The target is SaV-like, from Caudoviricetes.

Target sequence: MSDTKPRPLSQIARDIGNDWGAKMSPYARPYWLAMLELQTINDKYHWDNAHDVVLRFLCNANAWRGPIARAVKLELKQIANIK

Starting binder: SAKEVKKELREAKGSSEFIKILFKYIMENAKDKKLLKQVKKVRKIAKKKNDPELEAAMEIIEGFLKGKGGLAAASLWVIAQHPERDKIVEILFN

Predicted starting complex, target first:
Amino acid sequence: MSDTKPRPLSQIARDIGNDWGAKMSPYARPYWLAMLELQTINDKYHWDNAHDVVLRFLCNANAWRGPIARAVKLELKQIANIK
Amino acid sequence: SAKEVKKELREAKGSSEFIKILFKYIMENAKDKKLLKQVKKVRKIAKKKNDPELEAAMEIIEGFLKGKGGLAAASLWVIAQHPERDKIVEILFN
Repeated sequence: MSDTKPRPLSQIARDIGNDWGAKMSPYARPYWLAMLELQTINDKYHWDNAHDVVLRFLCNANAWRGPIARAVKLELKQIANIK
Repeated sequence: SAKEVKKELREAKGSSEFIKILFKYIMENAKDKKLLKQVKKVRKIAKKKNDPELEAAMEIIEGFLKGKGGLAAASLWVIAQHPERDKIVEILFN
């Protein structure tokens, strides 16, 4: 478990885009785009809270694999307090 | 009315206003089988045109109308930013 301040969601989203790239699922992509506009887990994207954006991204990211995908998914789960 | 919905959506000032208006009308027509039919029509057009982002957005709306999930603002952004937005609106609310 990390004791450090969580990274902004927008920064994490840039890493997602760099790694998953053009193969990103079109079902995950809207939530990825929303994360690019968010900083903390307490922010809102219109009526979507950031927690729901992260949850929906993760639900649609099963095809995203590899060591970066595993690390980023764990990071997002920790930020969103998802077990 | 369909004419009022389409006018309001065409005249929306920016994507944020468009999304709010579109969400309102989807919710007001959520039990209307005609809206579901038109969403399926746009999805099929998106597939034929090899437009996977629009196809996915329509599948999400279709799922919502069938009771299979929520409708996030992020999903509507794809329509709000689409170069053929006015045509999509015309089909959805014909």

All structures and binding effects described here are computed predictions, not experimental measurements.

## Variant 1

Binder Ala74 rests against target Pro30, Tyr31 and Tyr45, and its backbone hydrogen-bonds to target Asp48. What does p.Ala74Ser do?

It gives a poorer predicted binder than the starting design, which remains the template, meaning the best design so far. No reliable pose emerges, but this snug, largely nonpolar site may disfavor a hydroxyl.

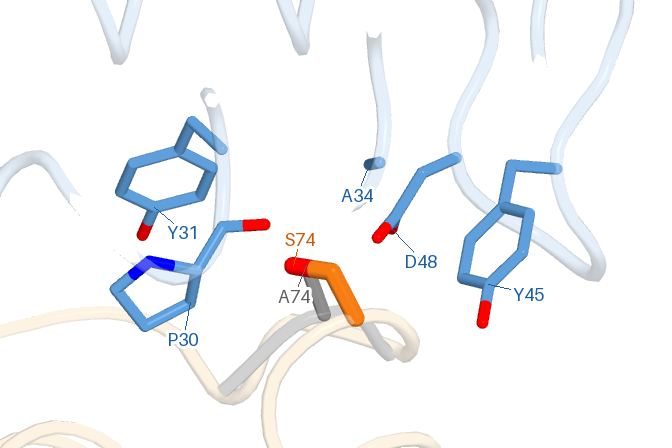
p.Ala74Ser by target Pro30, Tyr31, Tyr45 and Asp48, with the old side chain gray, the new orange and target residues blue. Here and below, any dashes link polar atoms that lie close in one sampled model; a bond that most other predictions lack is treated as absent in the text.

## Variant 2

How does p.Ala73Ile fare, given that binder Ala73 touches target His46 and Trp47 and hydrogen-bonds through its backbone to target Asp48?

This variant is a poorer predicted binder, and Ala73 stays. Its placement is uncertain, though a branched side chain could crowd the backbone's approach to the target.

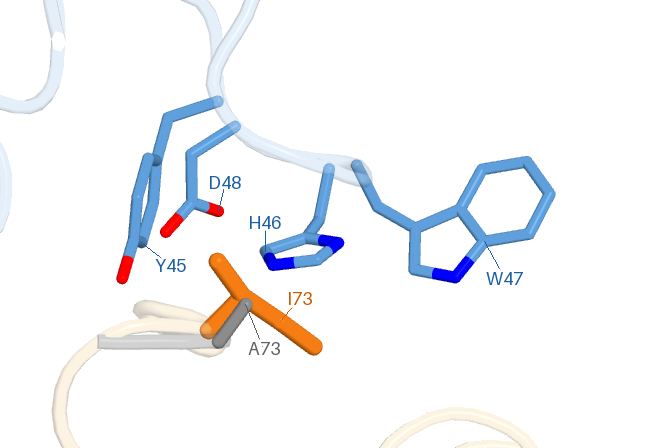
p.Ala73Ile beside target His46, Trp47 and Asp48.

## Variant 3

Binder Phe23 lies against target Trp47, while binder Glu59 touches and hydrogen-bonds to target Tyr27. What follows from p.Phe23Leu with p.Glu59Tyr?

The pair makes a poorer predicted binder and is dropped. Without a dependable pose, neither replacement can be singled out.

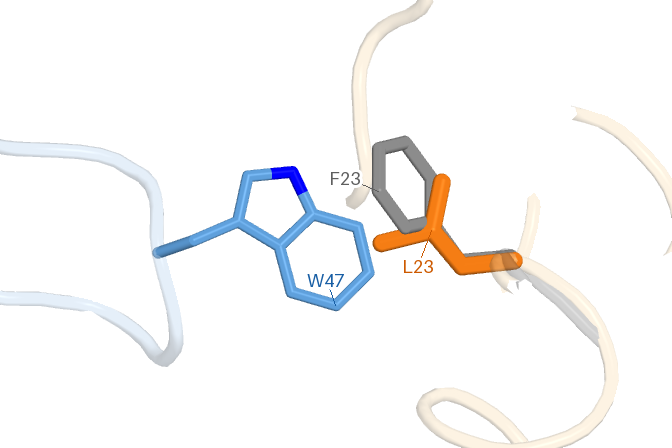
p.Phe23Leu near target Trp47, with the variant laid onto the template's pose.

## Variant 4

Binder Ala72, in the loop before helix 5, contacts target Arg56. What is the effect of p.Ala72Pro?

The result is a far better predicted binder and becomes the template. Pro72 keeps the contact with target Arg56 and adds target Tyr31. Its ring probably supplies extra packing while stiffening the entrance to the helix.

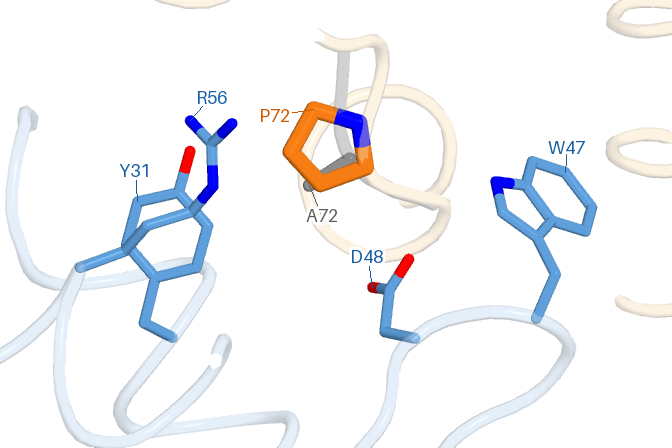
p.Ala72Pro among target Tyr31, Trp47, Asp48 and Arg56.

## Variant 5

In this template, binder Phe23 leans on target Trp47, and binder Ser75 only grazes target Pro30 and Tyr31. What happens with p.Phe23Gly and p.Ser75Gln?

Together they yield a far better predicted binder, and both are carried forward. Gln75 packs against both target residues and hydrogen-bonds to Tyr31. Gly23 hardly reaches target Trp47, but binder Met27 now meets that ring. Glutamine's longer reach and this repacking may both contribute, although neither replacement is tested alone.

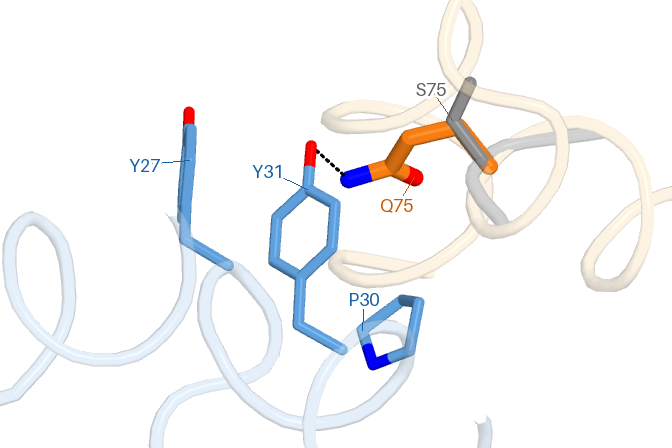
p.Ser75Gln with target Tyr27, Pro30 and Tyr31.

## Variant 6

Binder Pro72 touches target Tyr31 and Arg56, and binder Ala74 sits among target Pro30, Tyr31 and Tyr45. What do p.Pro72Lys and p.Ala74Met do together?

They produce a far poorer predicted binder, and neither is kept. Lys72 forms a salt bridge with target Asp52 but brings its positive charge near target Arg56. Met74 reaches target Ala34 and Val53 while losing Pro30, and binder Gln75 stops packing against target Tyr31. Repulsion and crowding plausibly outweigh the new contacts.

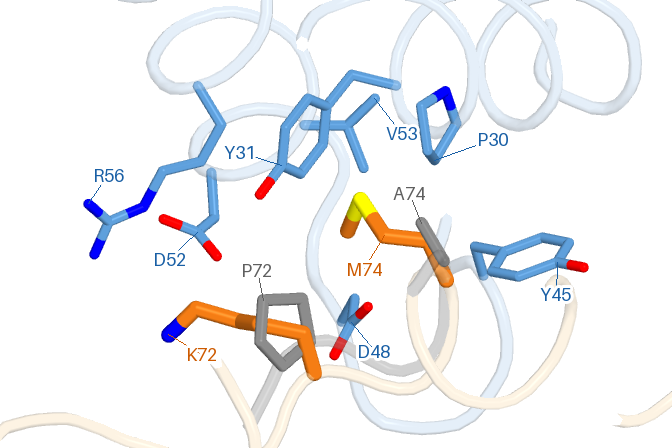
p.Pro72Lys and p.Ala74Met near target Tyr31, Asp52, Val53 and Arg56.

## Variant 7

What if p.Ala74Tyr alone puts a ring where the binder's alanine meets target Pro30, Tyr31 and Tyr45?

The variant is a far poorer predicted binder, so alanine remains. It cannot be placed with confidence, and tyrosine is probably too large for the site.

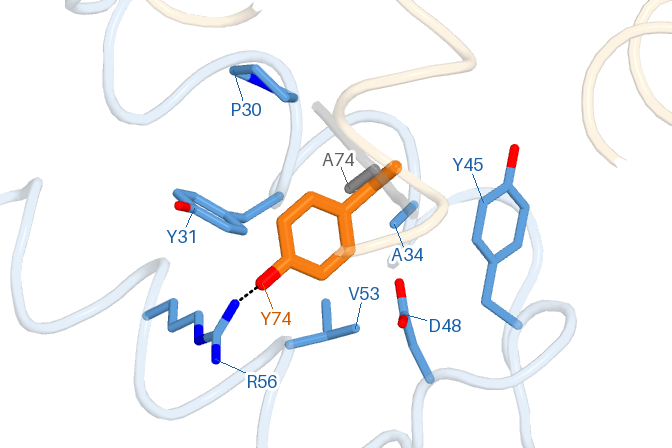
p.Ala74Tyr amid target Pro30, Tyr31, Tyr45 and Asp48.

## Variant 8

Ile19, in binder helix 2, nestles against target His46 and Trp47. How does p.Ile19Phe compare?

A far poorer predicted binder results, and Ile19 is retained. Phe19 touches the same two residues, but binder Trp77 loses contact with target Leu33. The larger ring may shift how the binder sits, with a cost elsewhere.

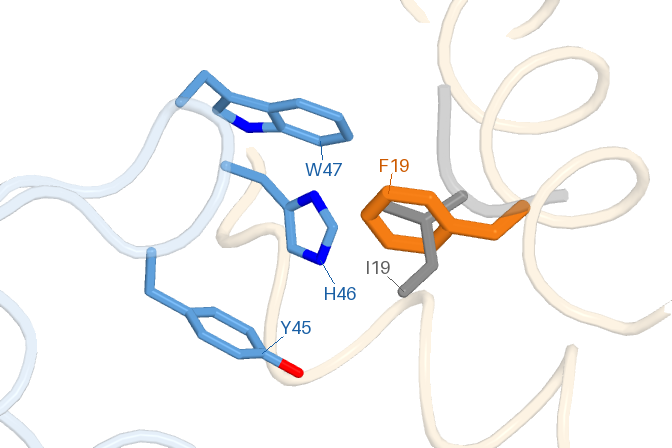
p.Ile19Phe beside target Tyr45, His46 and Trp47.

## Variant 9

In binder helix 4, Glu53 forms a salt bridge with target Arg29, while Ile60 has no consistent target contact. What comes of p.Glu53Ile with p.Ile60Gln?

This is a poorer predicted binder, leaving the template unchanged. Ile53 touches target Pro26 and Tyr27, Gln60 hydrogen-bonds to target Arg56, and binder Trp77 gains target Pro30. However, the salt bridge disappears, and binder Pro52, Ala56 and Pro72 each lose a contact, which together may cost more.

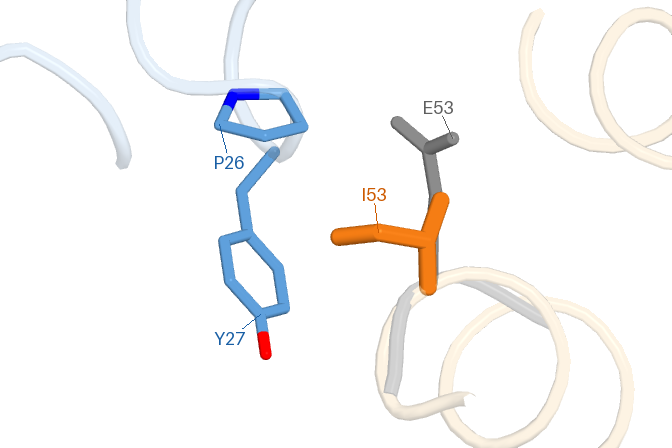
p.Glu53Ile near target Pro26 and Tyr27, with the template laid onto the variant's pose.

## Variant 10

The backbone of binder loop residue Leu71 hydrogen-bonds to target Trp47, and binder Val78 touches target Pro30. Where do p.Leu71Arg and p.Val78Glu lead?

They lead to a far poorer predicted binder, which is set aside. There is no trustworthy pose to explain why, though a charge facing nonpolar target Pro30 could be costly.

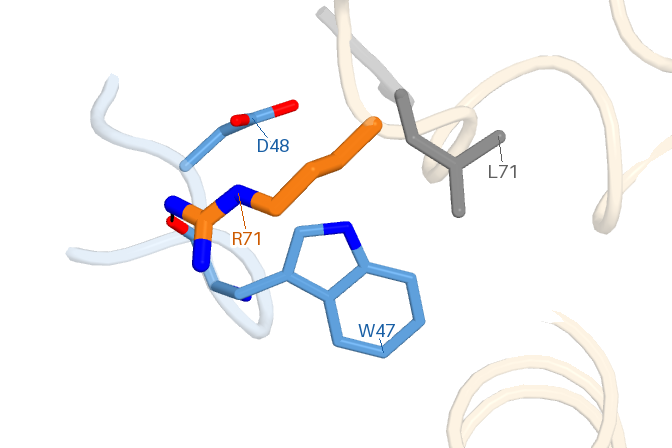
p.Leu71Arg by target Trp47 and Asp48.

## Variant 11

What about p.Pro72His with p.Ala74Trp, where the binder's proline meets target Tyr31 and Arg56, and its alanine meets target Pro30, Tyr31, Tyr45 and Asp48?

The combination is a far poorer predicted binder and is discarded. His72 hydrogen-bonds to target Asp48 and Arg56. Trp74 reaches target Ala34 and Glu37 but gives up Pro30, Tyr31 and the backbone bond to Asp48, suggesting that its bulk unseats the helix.

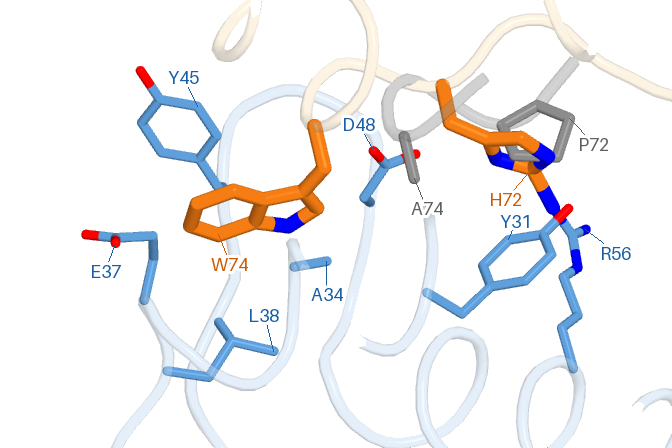
p.Pro72His and p.Ala74Trp with target Tyr31, Ala34, Glu37, Asp48 and Arg56.

## Variant 12

Binder Glu53 pairs with target Arg29, and binder loop residue Gly70 just brushes target Arg56. How do p.Glu53Leu and p.Gly70Ser perform?

They make a poorer predicted binder, so the template stands. Leu53 contacts target Pro26 and Ser70 hydrogen-bonds to target Arg56, apparently too little to offset the missing salt bridge.

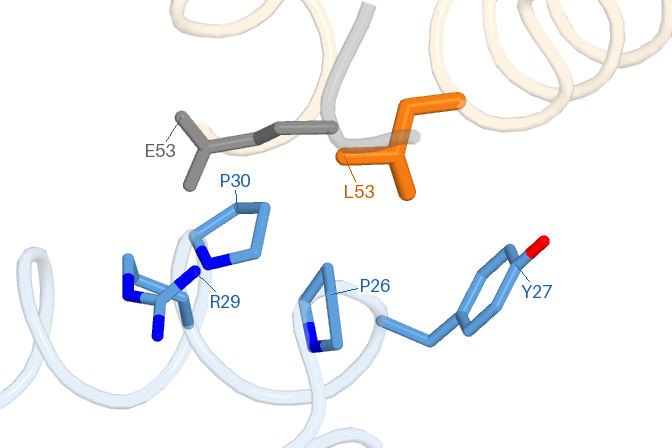
p.Glu53Leu near target Pro26, Tyr27 and Arg29.

## Variant 13

What does p.Glu53Ile do by itself, replacing the binder's salt-bridge partner for target Arg29?

It too is a poorer predicted binder, and Glu53 stays. Ile53 again lies against target Pro26 and Tyr27. With the replacement isolated, charge pairing appears to be worth more here than nonpolar packing.

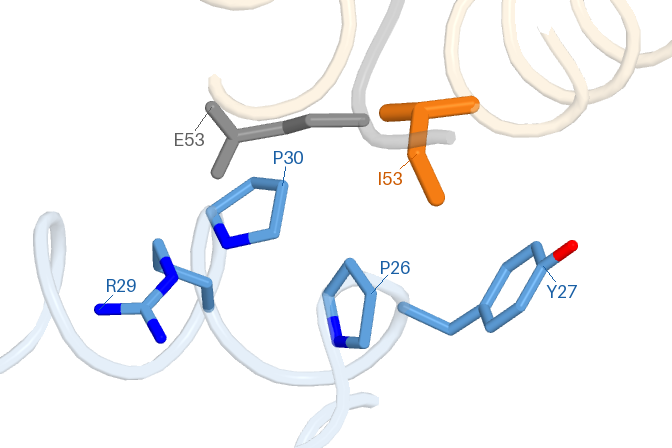
p.Glu53Ile beside target Pro26, Tyr27 and Arg29.

## Variant 14

Binder Ile19 contacts target His46 and Trp47, and binder Ala74 hydrogen-bonds to target Asp48 from its niche by Tyr31. What results from p.Ile19Val and p.Ala74Pro?

The outcome is a poorer predicted binder, and neither replacement is adopted. Val19 keeps both contacts, Pro74 adds target Ala34, and binder Trp77 trades target Leu33 for Tyr45. Proline has no amide hydrogen, so the backbone bond to target Asp48 is lost, a likely part of the cost.

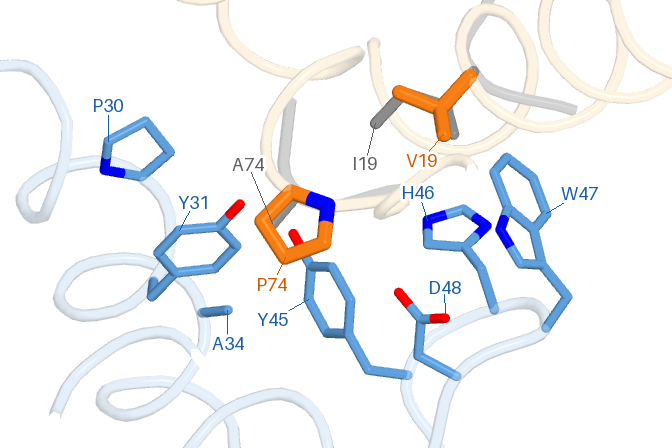
p.Ile19Val and p.Ala74Pro among target Tyr31, Ala34, His46, Trp47 and Asp48.

## Variant 15

Lys6, in binder helix 1, makes no lasting target contact, while binder Ala56 touches target Tyr27. What changes with p.Lys6Leu and p.Ala56Arg?

This variant is a better predicted binder and takes over as the template. Leu6 still has no regular partner, and binder Arg56 lies against target Tyr27. Binder Pro52 gains target Tyr27 and binder Glu53 gains target Pro30, while binder Pro72 loses target Tyr31. Arginine's long, flat-ended side chain may suit the tyrosine ring, but its contribution cannot be separated from that of Leu6.

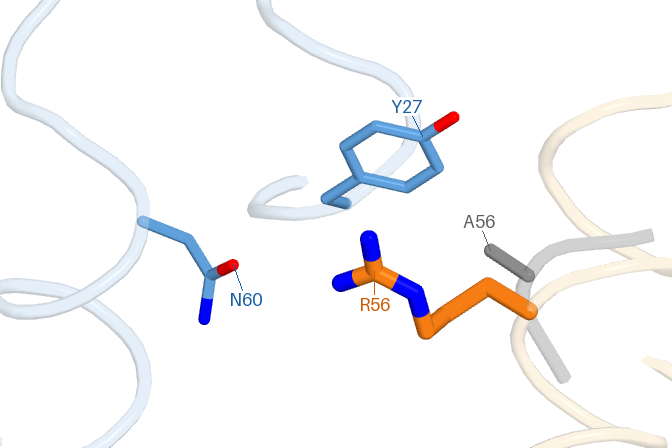
p.Ala56Arg with target Tyr27 and Asn60.

## Variant 16

Binder Ala74 and Val78 both touch target Pro30, and the alanine also meets target Tyr31 and Tyr45. How does p.Ala74Tyr fare alongside p.Val78Ile?

The pair gives a far poorer predicted binder and is not kept. No pose is convincing. Tyrosine alone carries a large penalty in variant 7, so this says little about Ile78.

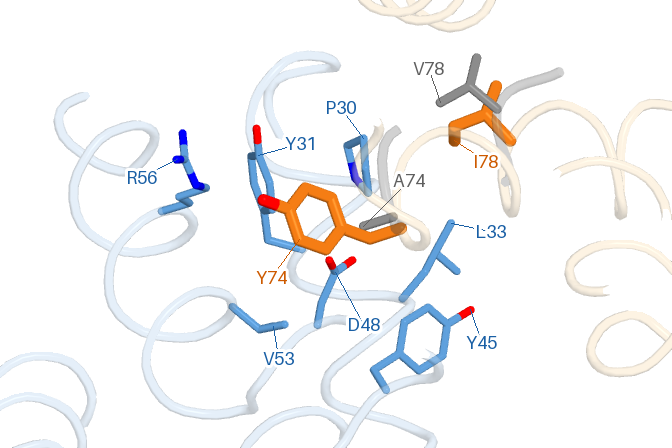
p.Ala74Tyr and p.Val78Ile near target Pro30, Tyr31, Leu33 and Tyr45.

## What the target wants

The best design overall is variant 15, a far better predicted binder than the start, with a confidently modelled interface. It carries p.Lys6Leu, p.Phe23Gly, p.Ala56Arg, p.Ala72Pro and p.Ser75Gln.

Final binder: SAKEVLKELREAKGSSEFIKILGKYIMENAKDKKLLKQVKKVRKIAKKKNDPELERAMEIIEGFLKGKGGLPAAQLWVIAQHPERDKIVEILFN

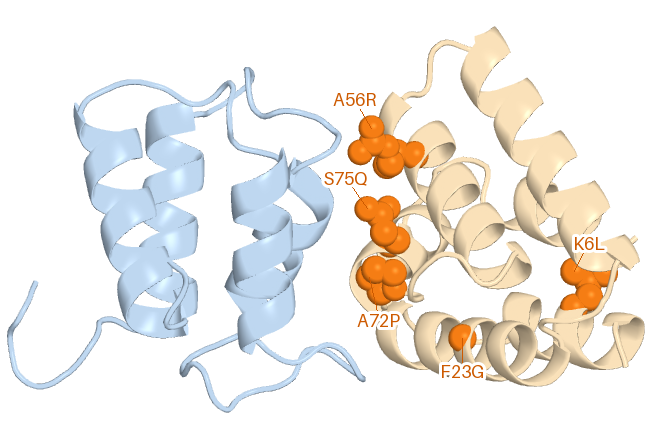
The whole final complex, with the target pale blue, the binder pale orange and side chains that differ from the start as orange spheres.

The predictions favor an interface centered on binder helix 5 and the loop before it, with backbone hydrogen bonds from Leu71 to target Trp47 and from Ala73 and Ala74 to target Asp48. They prefer alanine at binder positions 73 and 74 and proline at 72, the only replacement shown to help by itself. Gln75, favored together with Gly23, hydrogen-bonds to target Tyr31, while binder Trp77 and Val78 cover target Leu33 and Pro30.

On one flank, binder Ile19, Met27 and Leu76 offer aliphatic surfaces to target Trp47. On the other, the predictions favor acidic binder Glu53 opposite target Arg29, and binder Arg56, introduced with Leu6, against target Tyr27.

They argue against enlarging binder positions 19, 73 or 74, making 53 nonpolar, or charging 71 and 78 together. Extra contacts are not expected to make up for losing the salt bridge or the close backbone fit.